# Minibinder variants against an RNase H type-1 domain-containing protein

The target is an RNase H type-1 domain-containing protein.

Target sequence: MTQVYIDAATRQDPLQSACGIIFRHDSDIVEYGEYLGDIDNHHAEWQSLIIALRLSLQNNYTSLLIKTDSKIVADSIHKKFVRKEAYKIYLQEYLALEPQFELVIIDWIPRTENKHADTIARRTLNRYS

Starting binder: FDFAAFIRDGEAELRRIYEANLRRAGSGSGRHLRRIEEVYLRFLRDFRELMRYLEENYAGSPELEGKAQYILDKFLAALARPVPQ

Structure prediction before any mutation:
């Protein structure tokens, strides 16, 4: 089973976001960072999940424990419902990707338990400037 | 919440699905039957690993029961899917 930590970092003036993703598979730890553009933190949290899923498929990781400190993302997936129209596309993308996996588990974790992914997201954001 | 009993009952449910998968395969090829067993043993290992993770990180937490049930439901649904030949 692959453990995947996801997080996003956002700053203002100008608006910029990046994601940080940590894959733990067997004994290996792989770090991934990506600049996401001029989007807010909620968009970035969702895009971090979708990117992690697509990278997992590329690496043939088919059983995932995904850990996020975004309660909104975790709750939305558990309920299969997104209240805000702007984010509905991400739930649709998740539901299209999920059947391609053997198992996908989303676990909400406290922010204090997601510091490594946060560090990667912030480092990625800082490198872009 | 009786976490030890939950794990025991959850493993029993996984085994029941595995046995149903074998019955549906019937007189299928030996390769197909071995695949069904391999998937079950992998899921059982992963389920036990995640229950250990929950115990280590959420023992005594009010969130433990909800997380355990969510994870069990995901495993039951995944194992119930047909195993390809």

All structures and binding changes here are computed predictions, not measurements.

## 1. F43L

Predicted binding with F43L improves on the starting design. On binder helix 2, leucine rests against target E102 as phenylalanine did. Binder R42 now packs against E102 too, although the binder's acidic D46 also comes near it. The smaller side chain may let the helix settle closer. This candidate becomes the current lead.

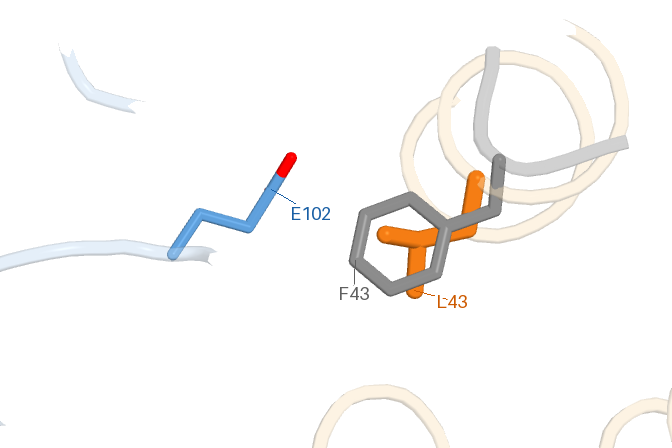
F43L beside target E102, with the old side chain in gray, the new one in orange and the target in blue. Throughout, dashed lines are the polar contacts of just the one model drawn; the description keeps to bonds found in a majority of the models.

## 2. E49P and K74Q

With E49P and K74Q included, the binder is expected to outbind the current lead. On helix 3, glutamine replaces a salt bridge to target E98 with hydrogen bonds to E98 and the V104 backbone, still touching I105. On helix 2, proline gives up a marginal contact with target M1, and binder L43 shifts from target E102 to L103. Neither mutation can be credited alone, and both carry forward.

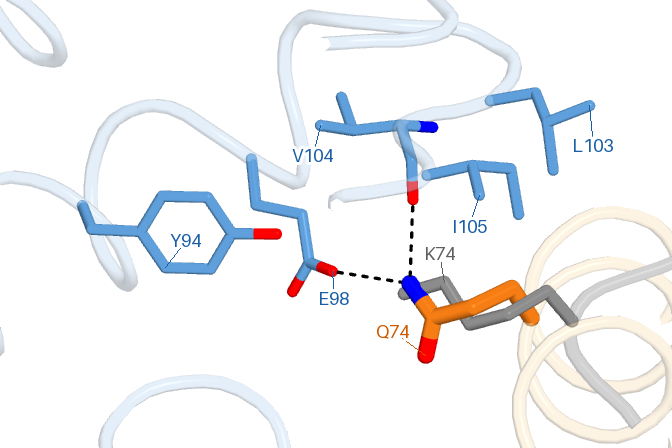
K74Q with target Y94, E98 and L103 to I105.

## 3. I71V

Prediction: I71V in the binder leaves binding about as it is. Both residues reach from helix 3 to target I105, so the extra carbon of isoleucine appears dispensable. The current lead keeps I71.

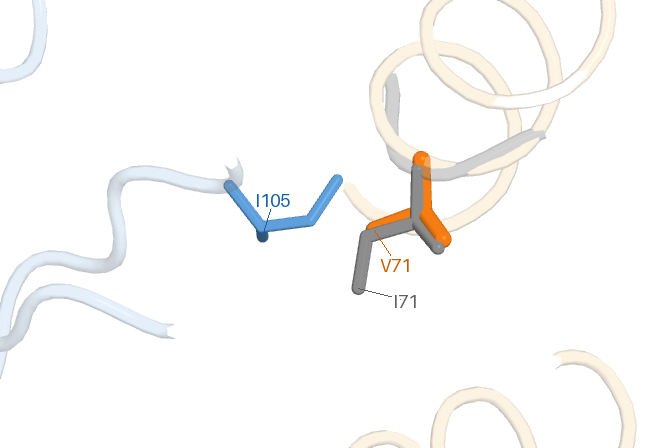
I71V beside target I105.

## 4. D46S

D46S is modelled as binding-neutral. Aspartate on helix 2 lies against target M1, while the shorter serine only grazes it, suggesting that this contact contributes little. D46 stays.

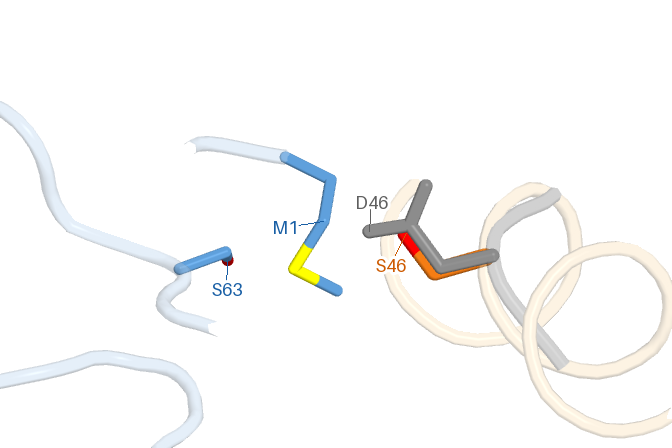
D46S with target M1 and S63.

## 5. E63Y and R81N

Predicted binding with E63Y and R81N worsens sharply. Binder position 63 on helix 3 goes from brushing target W108 to contacting H78 and hydrogen bonding to the I106 backbone. In the binder loop, R81 bonds to the backbone of target F101 and E102, whereas asparagine finds no lasting contact. Losing arginine's reach is a plausible cause, though this pair cannot establish it. Neither is kept.

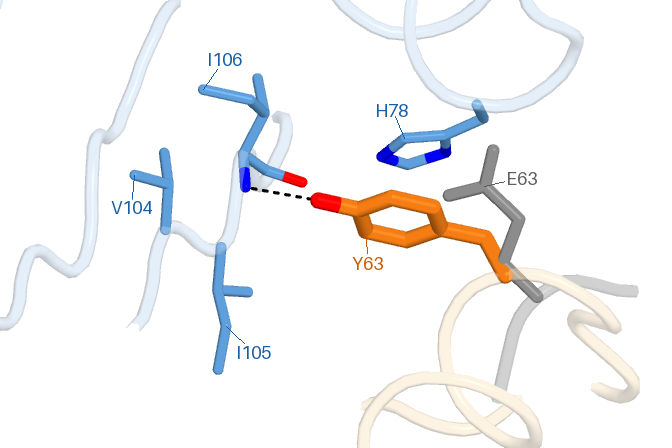
E63Y with target H78 and V104 to I106, the old binder overlaid on the new pose.

## 6. V39K and L50F

As long as V39K and L50F are included, the binder is predicted to underperform the current lead. Both sit on helix 2, where position 39 only skims target E102 either way. Phenylalanine extends leucine's contacts with target M1 and L65 to L64, L103 and I105, but binder Y70 and Q74 lose hydrogen bonds to target I106 and E98, respectively. The ring may displace helix 3. Both are dropped.

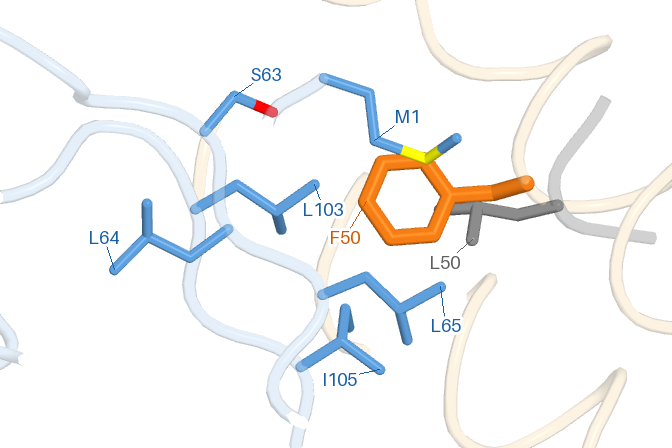
L50F among target M1, S63 to L65, L103 and I105.

## 7. D46V and K67H

In the model, D46V and K67H leave binding essentially unchanged. Valine preserves the contact with target M1. On helix 3, histidine loses lysine's salt bridge to target D107 and scarcely reaches H78. A new bridge between binder E63 and target K71 may compensate. The current lead stands.

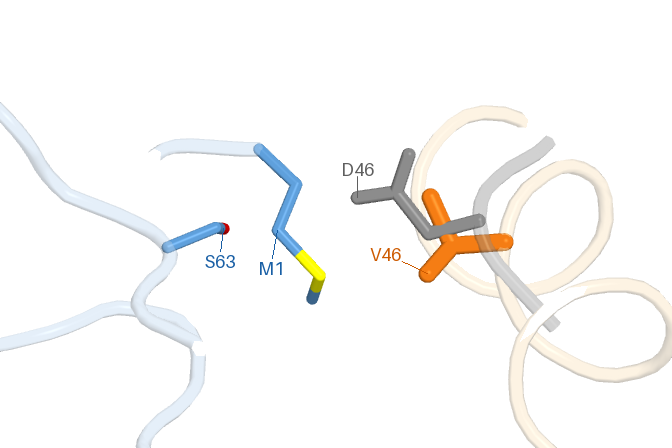
D46V with target M1 and S63.

## 8. E63Y

E63Y alone is predicted to be binding-neutral and is not adopted. Tyrosine lies against target W108, which glutamate hardly reaches. This points to R81N as the likelier source of the large loss in candidate 5, although the tyrosine sits differently there.

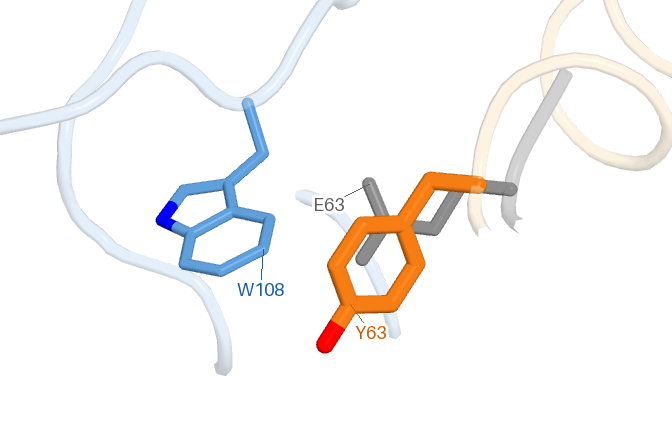
E63Y beside target W108.

## 9. Y70R and Q74L

Computed binding with Y70R and Q74L falls steeply. On helix 3, arginine keeps tyrosine's contact with target H78 but loses I105 and the bond to the I106 backbone. Leucine still touches target I105, but its nonpolar side chain cannot replace glutamine's bonds to E98 and V104. Either loss could matter, and both mutations are discarded.

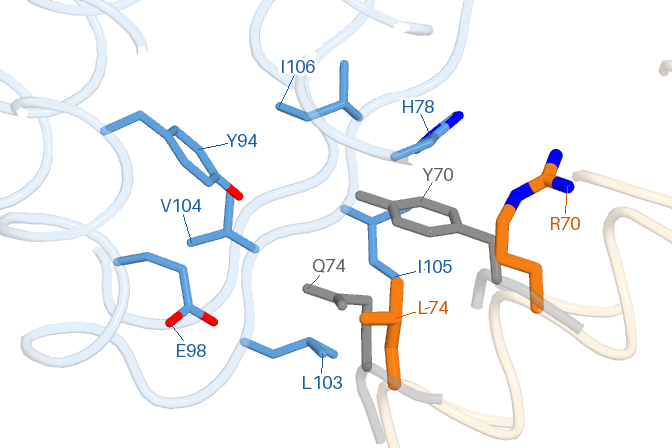
Y70R and Q74L with target H78, Y94, E98 and L103 to I106.

## 10. I71E

With I71E included, the binder is expected to fall far behind the current lead. Isoleucine rests on target I105, but the variant cannot be placed reliably, so its contacts are unknown. Burying a charge against that hydrophobic strand residue is probably costly, consistent with valine being tolerated. I71 stays.

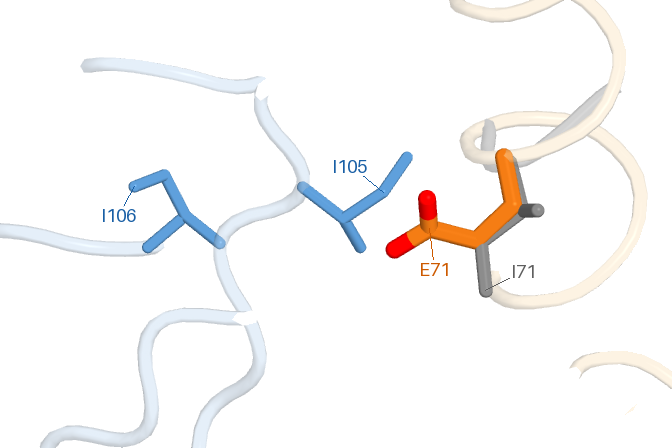
I71E near target I105 and I106, the variant overlaid on the earlier design's pose.

## 11. Y70F

Prediction: Y70F in the binder greatly weakens binding. Without its hydroxyl, the ring still meets target H78 but loses the I106 backbone bond and the I105 contact. Binder Q74 also loses its bond to target E98. The hydroxyl appears to anchor helix 3 to the strand, which would fit candidate 9 too. Y70 is retained.

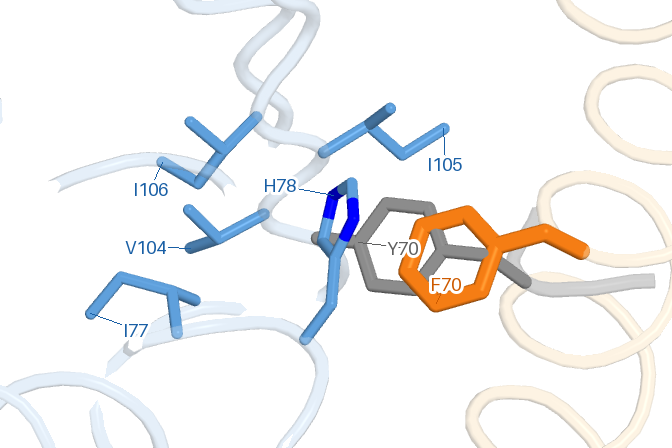
Y70F with target I77, H78 and V104 to I106.

## 12. Q74Y and F75W

Q74Y with F75W is a large loss for predicted binding. Tyrosine keeps the bonds to target E98 and V104 and adds packing, while tryptophan, next along helix 3, extends from target L103 to I105. However, binder Y70 and R81 lose their bonds to the backbone of target I106 and F101, respectively. The added bulk may pry these anchors loose. Neither carries forward.

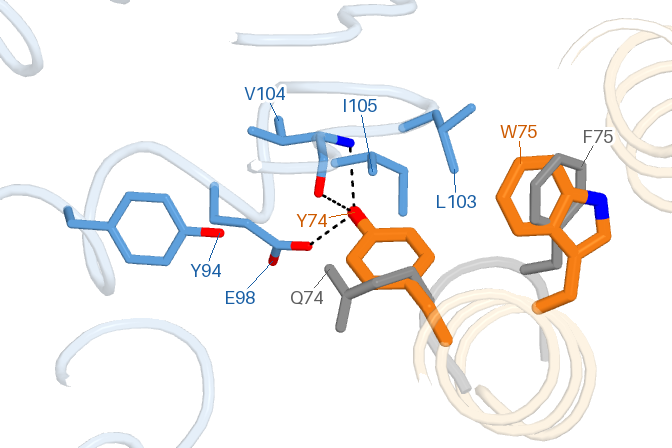
Q74Y and F75W with target Y94, E98 and L103 to I105.

## 13. R42H and L43F

Modelled binding with R42H and L43F worsens greatly. On helix 2, histidine reduces arginine's salt bridge with target E102 to a hydrogen bond, and the restored phenylalanine contacts E102 in place of L103. Reversing candidate 1 probably explains some of the loss, and the missing charge may add to it. The current lead is unchanged.

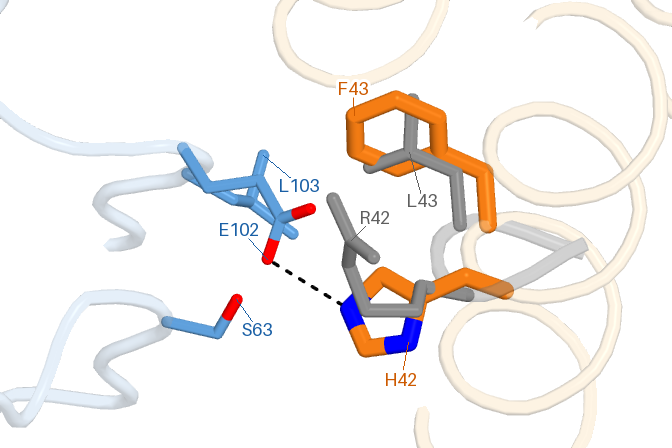
R42H and L43F with target S63, E102 and L103.

## 14. L50F and R81Y

As long as L50F and R81Y are included, the binder is predicted to trail the current lead by a wide margin. Phenylalanine again adds contacts with target L103 and I105, while binder Y70 loses I105. Tyrosine at 81 gives up arginine's bonds to the target loop and makes no stable replacement. This echoes candidates 5 and 6 without separating the effects. Both are dropped.

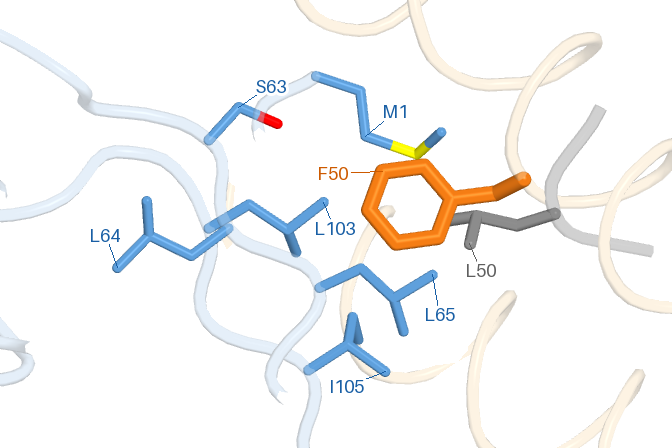
L50F with target M1, S63 to L65, L103 and I105.

## 15. P49E and F75V

In the model, P49E and F75V strengthen binding. The restored glutamate reaches target M1, which proline does not, and valine keeps phenylalanine's contact with target L103. Binder D46 gains a hydrogen bond to target S63, though it again nears E102. Removing a helix-straining proline or trimming bulk at 75 could each help. This candidate becomes the current lead.

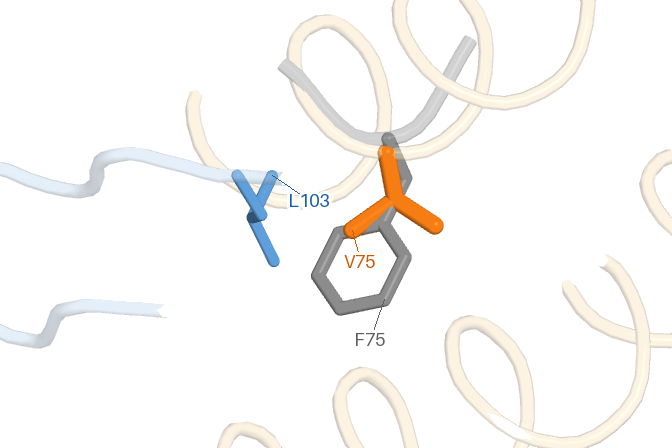
F75V beside target L103.

## 16. D46H

D46H is computed to be binding-neutral. Histidine keeps the contacts with target M1, S63 and L103 and turns a like-charge approach to E102 into a hydrogen bond. That benefit may be offset as binder L43 loses target L103 and binder E49 loses target M1. D46 remains.

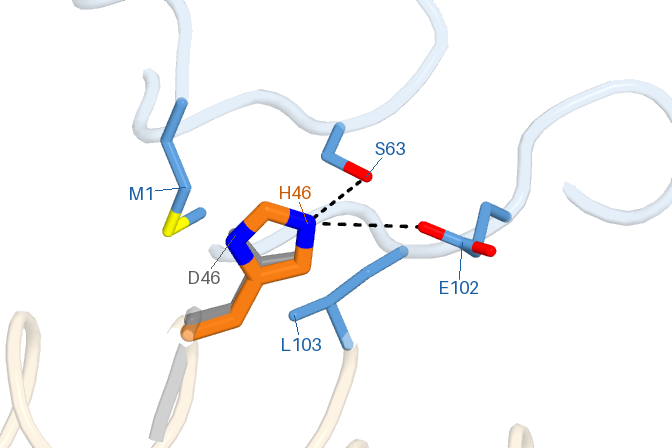
D46H with target M1, S63, E102 and L103.

## 17. Q74K and L76A

Predicted binding with Q74K and L76A holds. Lysine trades glutamine's bonds to target E98 and V104 for a salt bridge to E98, while position 76 on helix 3 has no persistent target contact either way. Glutamine thus shows no clear advantage here, a caution against crediting it alone for candidate 2. Neither mutation is adopted.

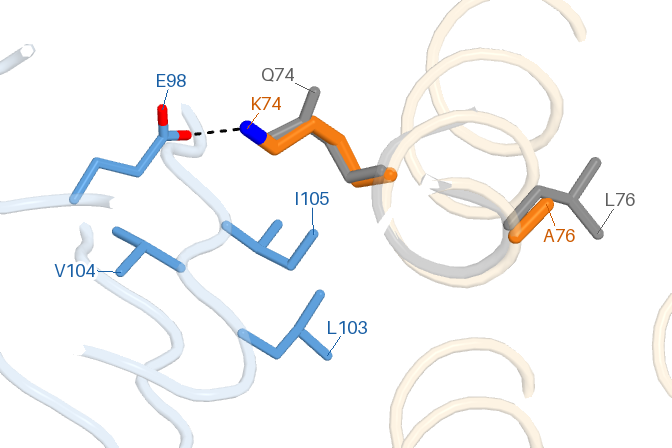
Q74K and L76A with target E98 and L103 to I105.

## 18. R42I and D46K

With R42I and D46K included, the binder is expected to track the current lead closely. Isoleucine leans on target E102 without arginine's salt bridge. Lysine touches target M1 and S63, losing aspartate's hydrogen bond but removing a negative charge near E102. The charge effects may balance, and the current lead stands.

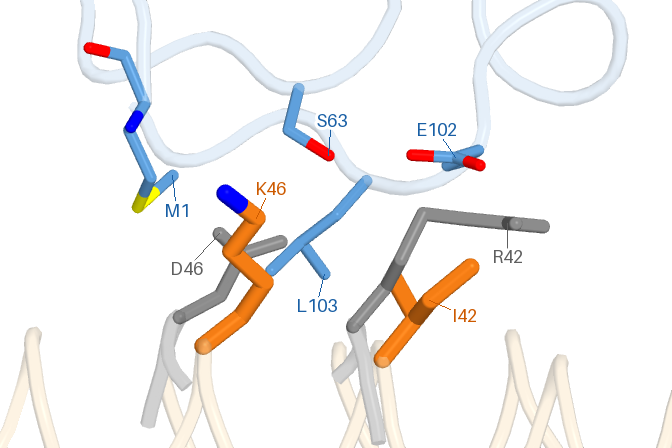
R42I and D46K with target M1, S63, E102 and L103.

## The best design

Candidate 15 ranks best overall. It differs from the start by F43L, K74Q and F75V, and is predicted to bind far better, with a confidently modelled interface.

Final binder: FDFAAFIRDGEAELRRIYEANLRRAGSGSGRHLRRIEEVYLRLLRDFRELMRYLEENYAGSPELEGKAQYILDQVLAALARPVPQ

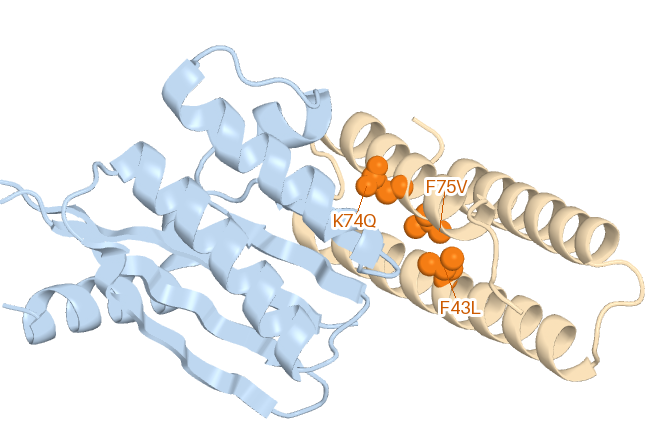
The final complex, with the target in pale blue, the binder in pale orange and side chains that differ from the start as orange spheres.

## What this target wants from a binder

The predictions favor hydrophobic packing on target strand residues L65, L103 and I105, secured by hydrogen bonds to the target backbone. The clearest requirement is tyrosine at binder position 70, bonding to target I106. Arginine at 81, reaching the target loop at F101, also appears important, although it is only replaced in paired mutations.

Modest aliphatic side chains suit the binder's packing positions: leucine at 43 and 50, isoleucine or valine at 71, and valine at 75. Around them, glutamine or lysine at 74 engages target E98, and binder R42 pairs with target E102. Binder Y53, Y58 and K67 meet target D107. The salt bridges from binder R42 and K67 are dispensable in some combinations, and position 46 tolerates varied chemistry.

The predictions argue against glutamate at binder position 71, removing the hydroxyl at 70 and giving up the backbone bonding at 81. Candidates that put bulkier aromatics at 43, 50, 74 or 75 also fare worse, though each carries two mutations. Extra packing seems a poor trade when it costs a hydrogen bond to the target backbone.